Fitting a minibinder to a DUF1871 family protein

How does a pair of helices hold on to a surface where oily side chains, acidic side chains and exposed backbone lie side by side? The oily parts call for nonpolar cover, while the polar parts are costly to bury without a partner. That is the problem posed by our target, a DUF1871 family protein from Sphingomonas.

Here is the target: MIPKLEAIKHLFLHEWDPIGVVEFPEAADEYDSYALRVFTALHSGATEQDIADYLTWLELDHMGLSVSSGRSEAIACKVIEIHASVPSA

And here is the starting binder, 94 residues long: SLFLEAYKVLREVKLPKLRKEAIQIYKEVFIRGVLSERNRRKFEEKMREKLRELREKIERIRGRDREKIKEAAREFVEEEREVLEELLREDERQ

Co-folded model of the target and the binder:
């Protein structure tokens, strides 16, 4: 278990959740690959804006969804807080 | 459950927008309880049958033609929407 990665997974499922799976435990791993990608990007020096742009790209281009104004930025801010405060291992 | 079985199939199709559409339907039926108990059971029975047909259709698609698989999945979710709307109308008449 990697605490920082698990925190990002939890954040994506409970606060981002653009597909809306949080109420279905069977789908709790829906965003795990995206969380892993963000975790890796942080260790390669990704900025808050890089994270926000990635989340926006995921919603618009990968998932084909409408983007909520400000959500990508709010979630990216919390990702950066997690990166600063939660150990990698 | 119908959710778990359908979610597994729809996740393999790699159409997140379609999966979101299906999940909204399942929230209406199973979380928000918009159908009568009788019509909730009808929805489950009809959609289990349609899910079985979808699995069989995907198995028969040669060469794993991704566009044909995606089309079949879109038809399945559209059928879910249509069945839900029909059953909502039945409940309104009752």
């Amino acid at each position: 278990m990697i605490p920082k990665l698990e925190a990002i997974k939890h954040l994506f499922l409970h606060e981002w959740d653009p597909i809306g799976v949080v109420e279905f435990p069977e789908a709790a791993d829906e965003y795990d690959s995206y969380a892993l990608r963000v975790f890796t990007a942080l260790h390669s020096g990704a900025t808050e804006q890089d994270i926000a742009d990635y989340l926006t790209w995921l919603e618009l281009d990968h998932m084909g969804l409408s983007v909520s104004s400000g959500r990508s930025e709010a979630i990216a801010c919390k990702v950066i807080e997690i990166h600063a405060s939660v150990p990698s291992a | 459950s119908l959710f778990l079985e359908a979610y597994k199939v729809l996740r393999e199709v790699k159409l997140p927008k379609l999966r979101k559409e299906a999940i909204q339907i399942y929230k209406e039926v199973f979380i928000r309880g918009v159908l009568s108990e009788r019509n909730r059971r009808k929805f489950e029975e009809k959609m289990r049958e349609k899910l079985r047909e979808l699995r069989e259709k995907i198995e028969r698609i040669r060469g794993r033609d991704r566009e044909k698989i995606k089309e079949a999945a879109r038809e399945f979710v559209e059928e879910e929407r249509e069945v839900l709307e029909e059953l909502l109308r039945e409940d309104e008449r009752q």

Every structure and every verdict on binding here is computed, with nothing measured.

The binder's first helix lies against the target's Phe24, Glu26, Ala27, Asp29 and Glu30. Its second follows the target loop from Pro18 to Phe24 and reaches Met63 and Leu65. A script chooses the mutations, and each trial builds on the best design so far, which I call the working design.

If our first trial, Y7W/K20L, goes ahead, the working design is predicted to remain by far the better binder. On the binder's first helix, Tyr7 touches the target's Ala27 and hydrogen bonds to Glu30. On its second, Lys20 bonds to the backbone of the target's Pro18 and lies against Ile19 and Leu65. The variant cannot be placed reliably, so we can only infer that bulkier tryptophan fits poorly, or that leucine's lack of a side-chain donor matters.

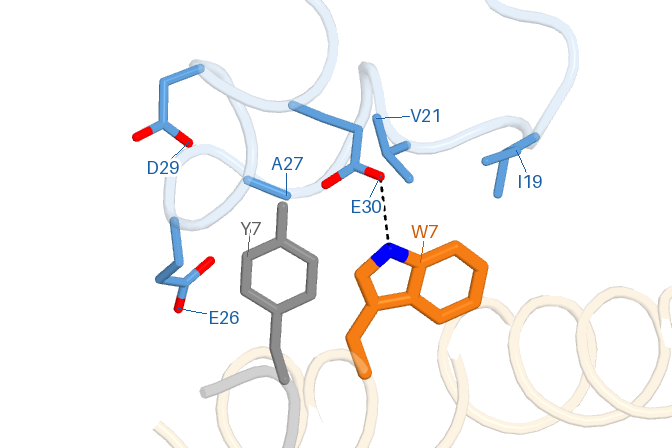
Y7W near the target's Ala27 and Glu30, with the old side chain gray, the new one orange and target residues blue. Throughout, dashed lines are the polar contacts of just the one model drawn; some don't hold up in repeat predictions, and the text doesn't count them.

Y7V/R11S is expected to weaken binding severely. The binder's Arg11, a turn along from Tyr7, forms a salt bridge with the target's Asp29 and bonds to its backbone. No dependable pose emerges, but valine and serine are both short, and probably leave these acids out of reach.

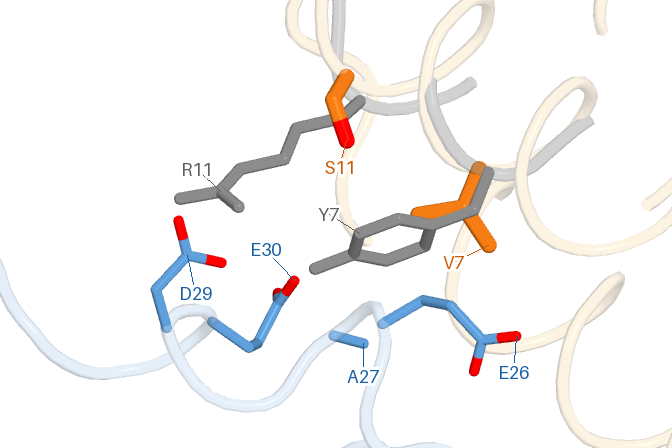
Y7V/R11S laid onto the earlier design's pose, beside the target's Asp29 and Glu30.

With F3Y/R11Y, the modelled binder grips the target far worse. The binder's Phe3 normally nestles among the target's Phe24, Glu26 and Ala27. Tyrosine adds a hydroxyl there, and at position 11 it removes the charge facing Asp29. Either could hurt, and the uncertain pose cannot tell us which.

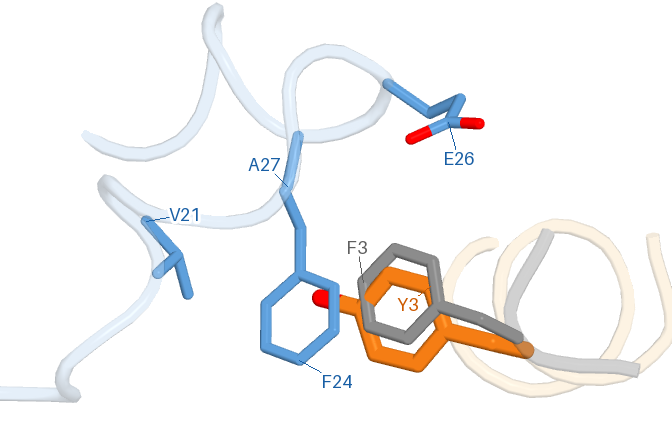
F3Y beside the target's Phe24, Glu26 and Ala27.

As for F3E/Y26L, predicted binding suffers heavily. The binder's Tyr26, on the second helix, only grazes the target's Phe24. The new complex is unresolved, but I suspect position 3 more, since it trades a ring for a negative charge next to the target's Glu26.

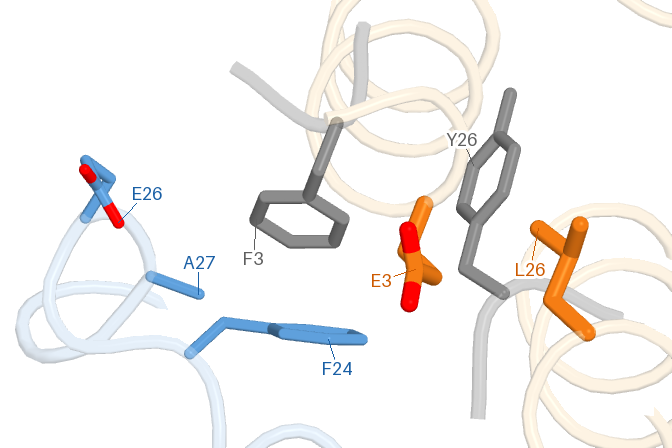
F3E/Y26L with the target's Phe24, Glu26 and Ala27.

F3W/R11H makes computed binding much weaker, with no trustworthy placement. Tryptophan may be too large for the spot beside the target's Phe24, and histidine, short and mostly neutral, is an unlikely substitute for arginine at Asp29.

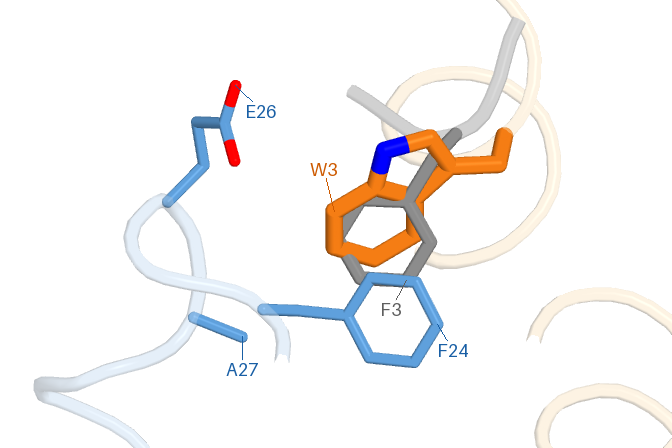
F3W among the target's Phe24, Glu26 and Ala27.

Checked in silico, P16Y/K17R looks like an upgrade. Near the start of the second helix, the binder's Pro16 touches only the target's Met63. Tyrosine spreads across Ile19, His62 and Met63 and hydrogen bonds to Tyr34. Next door, Lys17 has a backbone-to-backbone bond with the target's Met63 and leans on Leu65, whereas arginine bonds to the backbone of Gly64. The wider coverage is a plausible explanation, though the mutations arrive together. Both enter the working design.

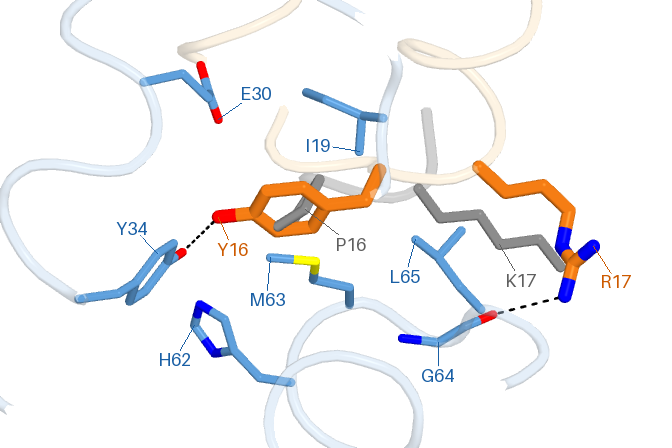
P16Y/K17R with the target's Ile19, Tyr34, His62, Met63 and Gly64.

If Y16P/R19H goes ahead, the working design is expected to stay far ahead. Back as proline, binder position 16 again touches just the target's Met63. On the same helix, the binder's Arg19 gives up a salt bridge with the target's Glu30, and histidine rests against Ile19. Arg17 is still present, so it evidently cannot make up for both changes.

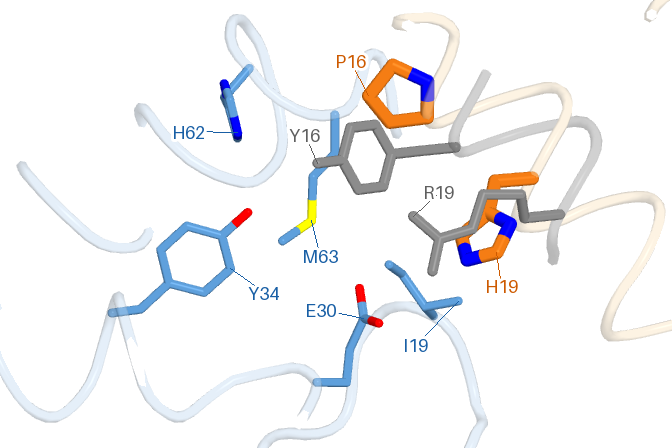
Y16P/R19H with the target's Ile19, Glu30 and Met63.

S1A/R17M is predicted to weaken binding sharply. The binder's terminal Ser1 only brushes the target's Glu26, and alanine makes no lasting contact. Methionine at 17 settles against the target's Leu65 but loses the bond to Gly64. Since the serine does so little, I infer that position 17 prefers a basic, hydrogen-bonding side chain.

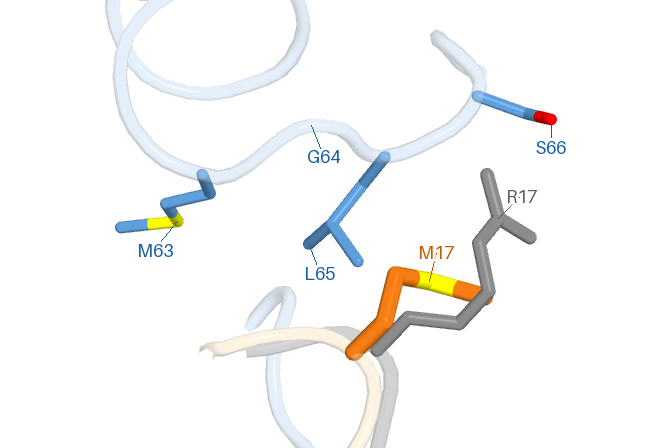
R17M beside the target's Gly64 and Leu65.

With I23V/I31Y, the predicted grip is worse. Both sit on the binder's second helix. Ile23 covers the target's Ile19, Val21 and Phe24, and the shorter valine loses Ile19. Tyrosine at 31 keeps isoleucine's contacts with the target's Glu23 and Phe24 and adds a bond to the Glu23 backbone. Elsewhere, the binder's Tyr7, Arg19 and Lys27 gain contacts too. Thinner packing at 23 may be the cost, but the contacts do not clearly explain the decline.

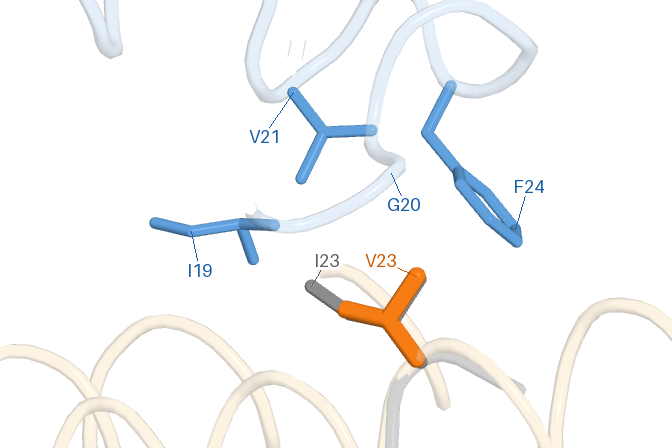
I23V facing the target's Ile19, Val21 and Phe24.

For Y16H/K20I, modelled binding suffers badly. Histidine at 16 touches and bonds to the target's His62, but gives up Ile19, Tyr34 and Met63. Isoleucine at 20 meets the target's Ile19 and Met63 but loses the Pro18 bond. The binder's Arg17 and Lys27 also let go of the backbone at Gly64 and Gly20, although its Gln24 picks up a bond to Ile19. The second helix appears to shift off its anchors.

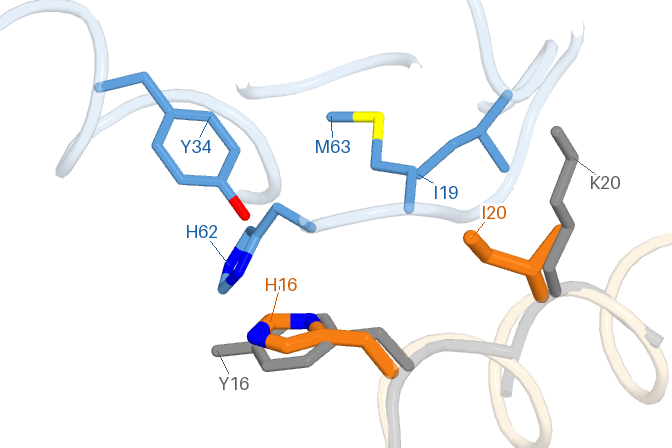
Y16H/K20I near the target's Ile19, His62 and Met63, with the old binder laid onto the new pose.

F3L/Y7F makes predicted binding far weaker. Neither new side chain keeps steady contact with the target. Farther away, the binder's Tyr16 loses its bond to Tyr34, and its Ile23 loses Val21. Phenylalanine lacks only the hydroxyl that would bond to the target's Glu30, which suggests that this group matters, although the lost ring at 3 may contribute as much.

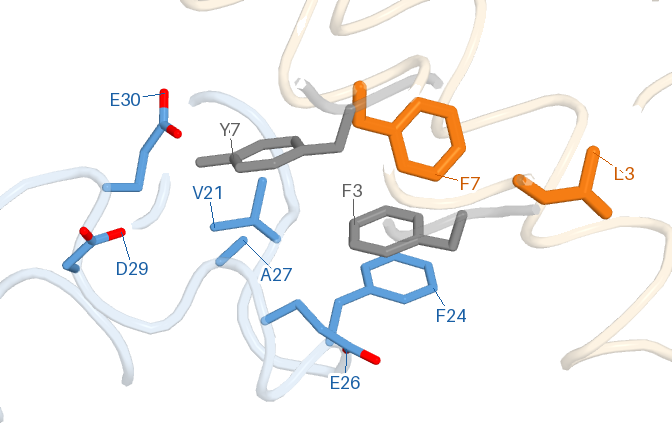
F3L/Y7F with the target's Phe24, Ala27 and Glu30.

In silico, S1A/Y7M looks like a major downgrade, and the binder finds no reliable position. Given how lightly its Ser1 touches the target, the likelier cause is methionine, which offers neither a ring for the target's Ala27 nor a donor for Glu30.

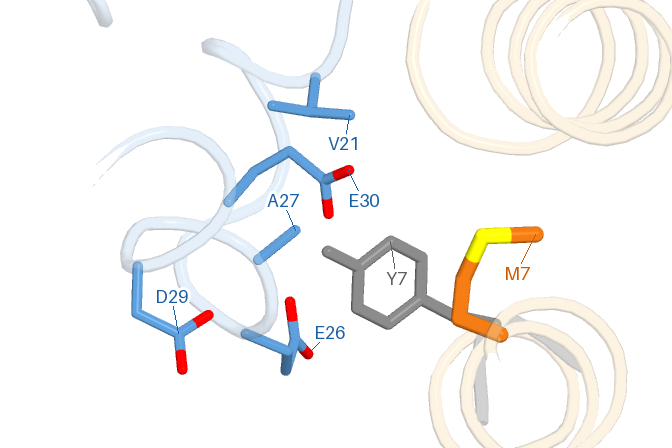
Y7M near the target's Ala27 and Glu30.

If L4Q/R19L goes ahead, the working design is predicted to be outperformed. On the first helix, glutamine keeps leucine's contact with the target's Glu26, and a polar group may suit that acid better. Leucine at 19 trades the Glu30 salt bridge for contact with the target's Ile19, and the binder's Tyr16 loses its bond to Tyr34. So neither polar link is indispensable. Perhaps the oily contact compensates, especially as the binder's Arg11 now pairs with both Asp29 and Glu30. We carry both mutations forward, unable to divide the credit.

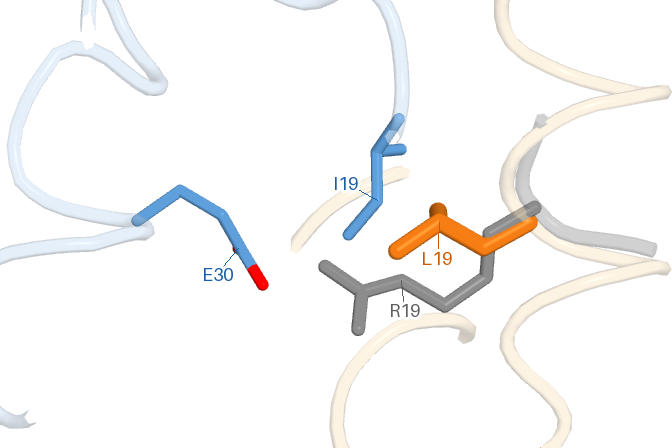
R19L with the target's Ile19 and Glu30.

Y7L/R11Y is expected to weaken binding greatly. It removes the binder's hydrogen bond to the target's Glu30 along with the salt bridges to Asp29 and Glu30. The pose is indeterminate, but with Arg19 already gone, these acids probably have no good partner left.

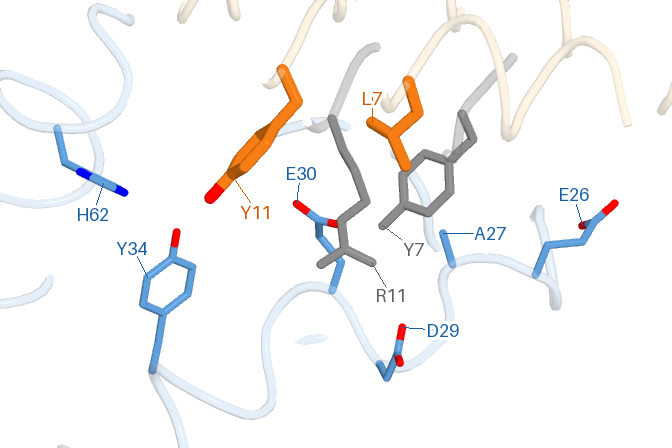
Y7L/R11Y opposite the target's Ala27, Asp29 and Glu30.

With F3L/L19A, the computed grip is much worse, and no credible complex forms. Both side chains shrink, presumably uncovering the target's Phe24 at one spot and its Ile19 at the other.

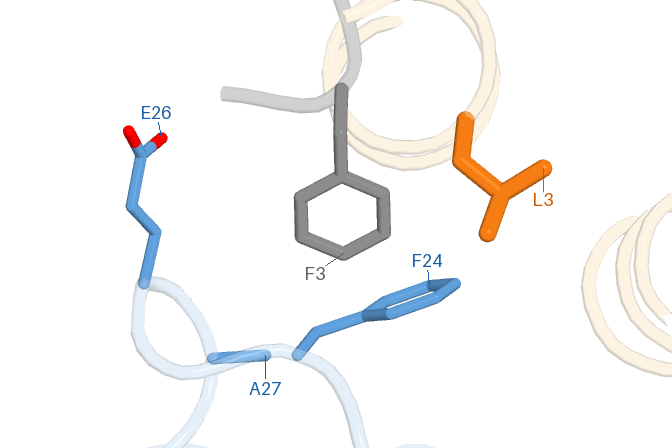
F3L next to the target's Phe24, Glu26 and Ala27.

On the matter of Y16L/K20L, predicted binding falls steeply, and the placement is unreliable. The binder gives up the ring spanning the target's Ile19, His62 and Met63, and the amine that can bond to the Pro18 backbone. Oily character alone seems insufficient here.

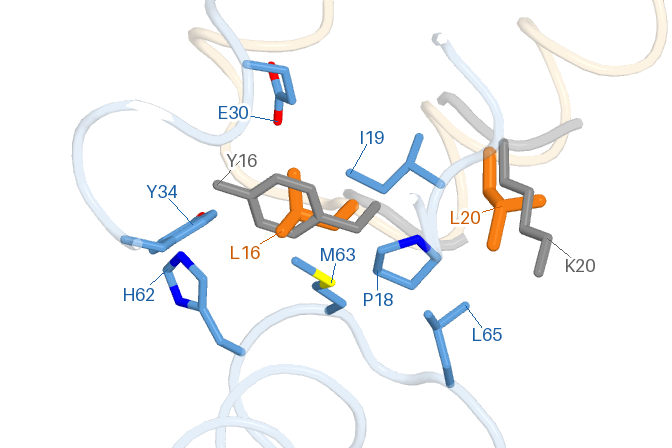
Y16L/K20L with the target's Pro18, Ile19, His62 and Met63.

The best design overall therefore carries L4Q/P16Y/K17R/R19L. It is predicted to bind far better than the start, with a confidently modelled interface.

Here is its sequence: SLFQEAYKVLREVKLYRLLKEAIQIYKEVFIRGVLSERNRRKFEEKMREKLRELREKIERIRGRDREKIKEAAREFVEEEREVLEELLREDERQ

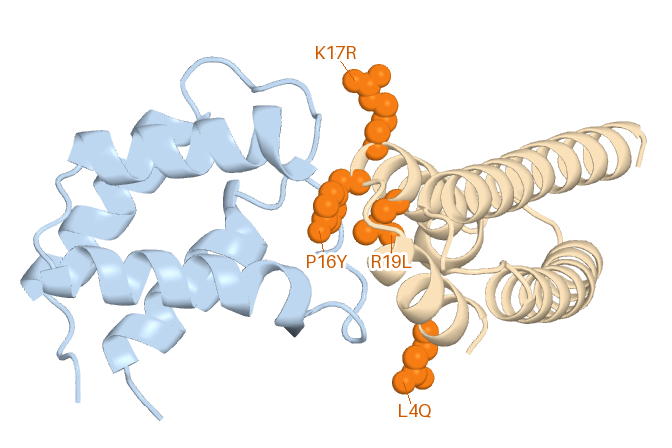
The whole final complex, target pale blue and binder pale orange, with side chains that differ from the start as orange spheres.

So what does this target want? Mutations always came in pairs, so these preferences are inferences. On the binder's first helix, the predictions favor phenylalanine at 3 against the target's Phe24, tyrosine at 7 bonding to Glu30, and arginine at 11 for Asp29 and Glu30. Every variant altering one of those fares far worse. Position 4 accommodates polar glutamine.

On the second helix, they favor a broad tyrosine ring at 16, leucine at 19 against the target's Ile19, and isoleucines at 23 and 31 beside Phe24. Long basic side chains at 17, 20 and 27 suit the target's backbone at Gly64, Pro18 and Gly20, though 27 is never varied. The predictions discourage shrinking the nonpolar anchors, replacing the Phe3 ring, removing the charge at 11, and putting purely oily side chains where the target's backbone offers a hydrogen bond.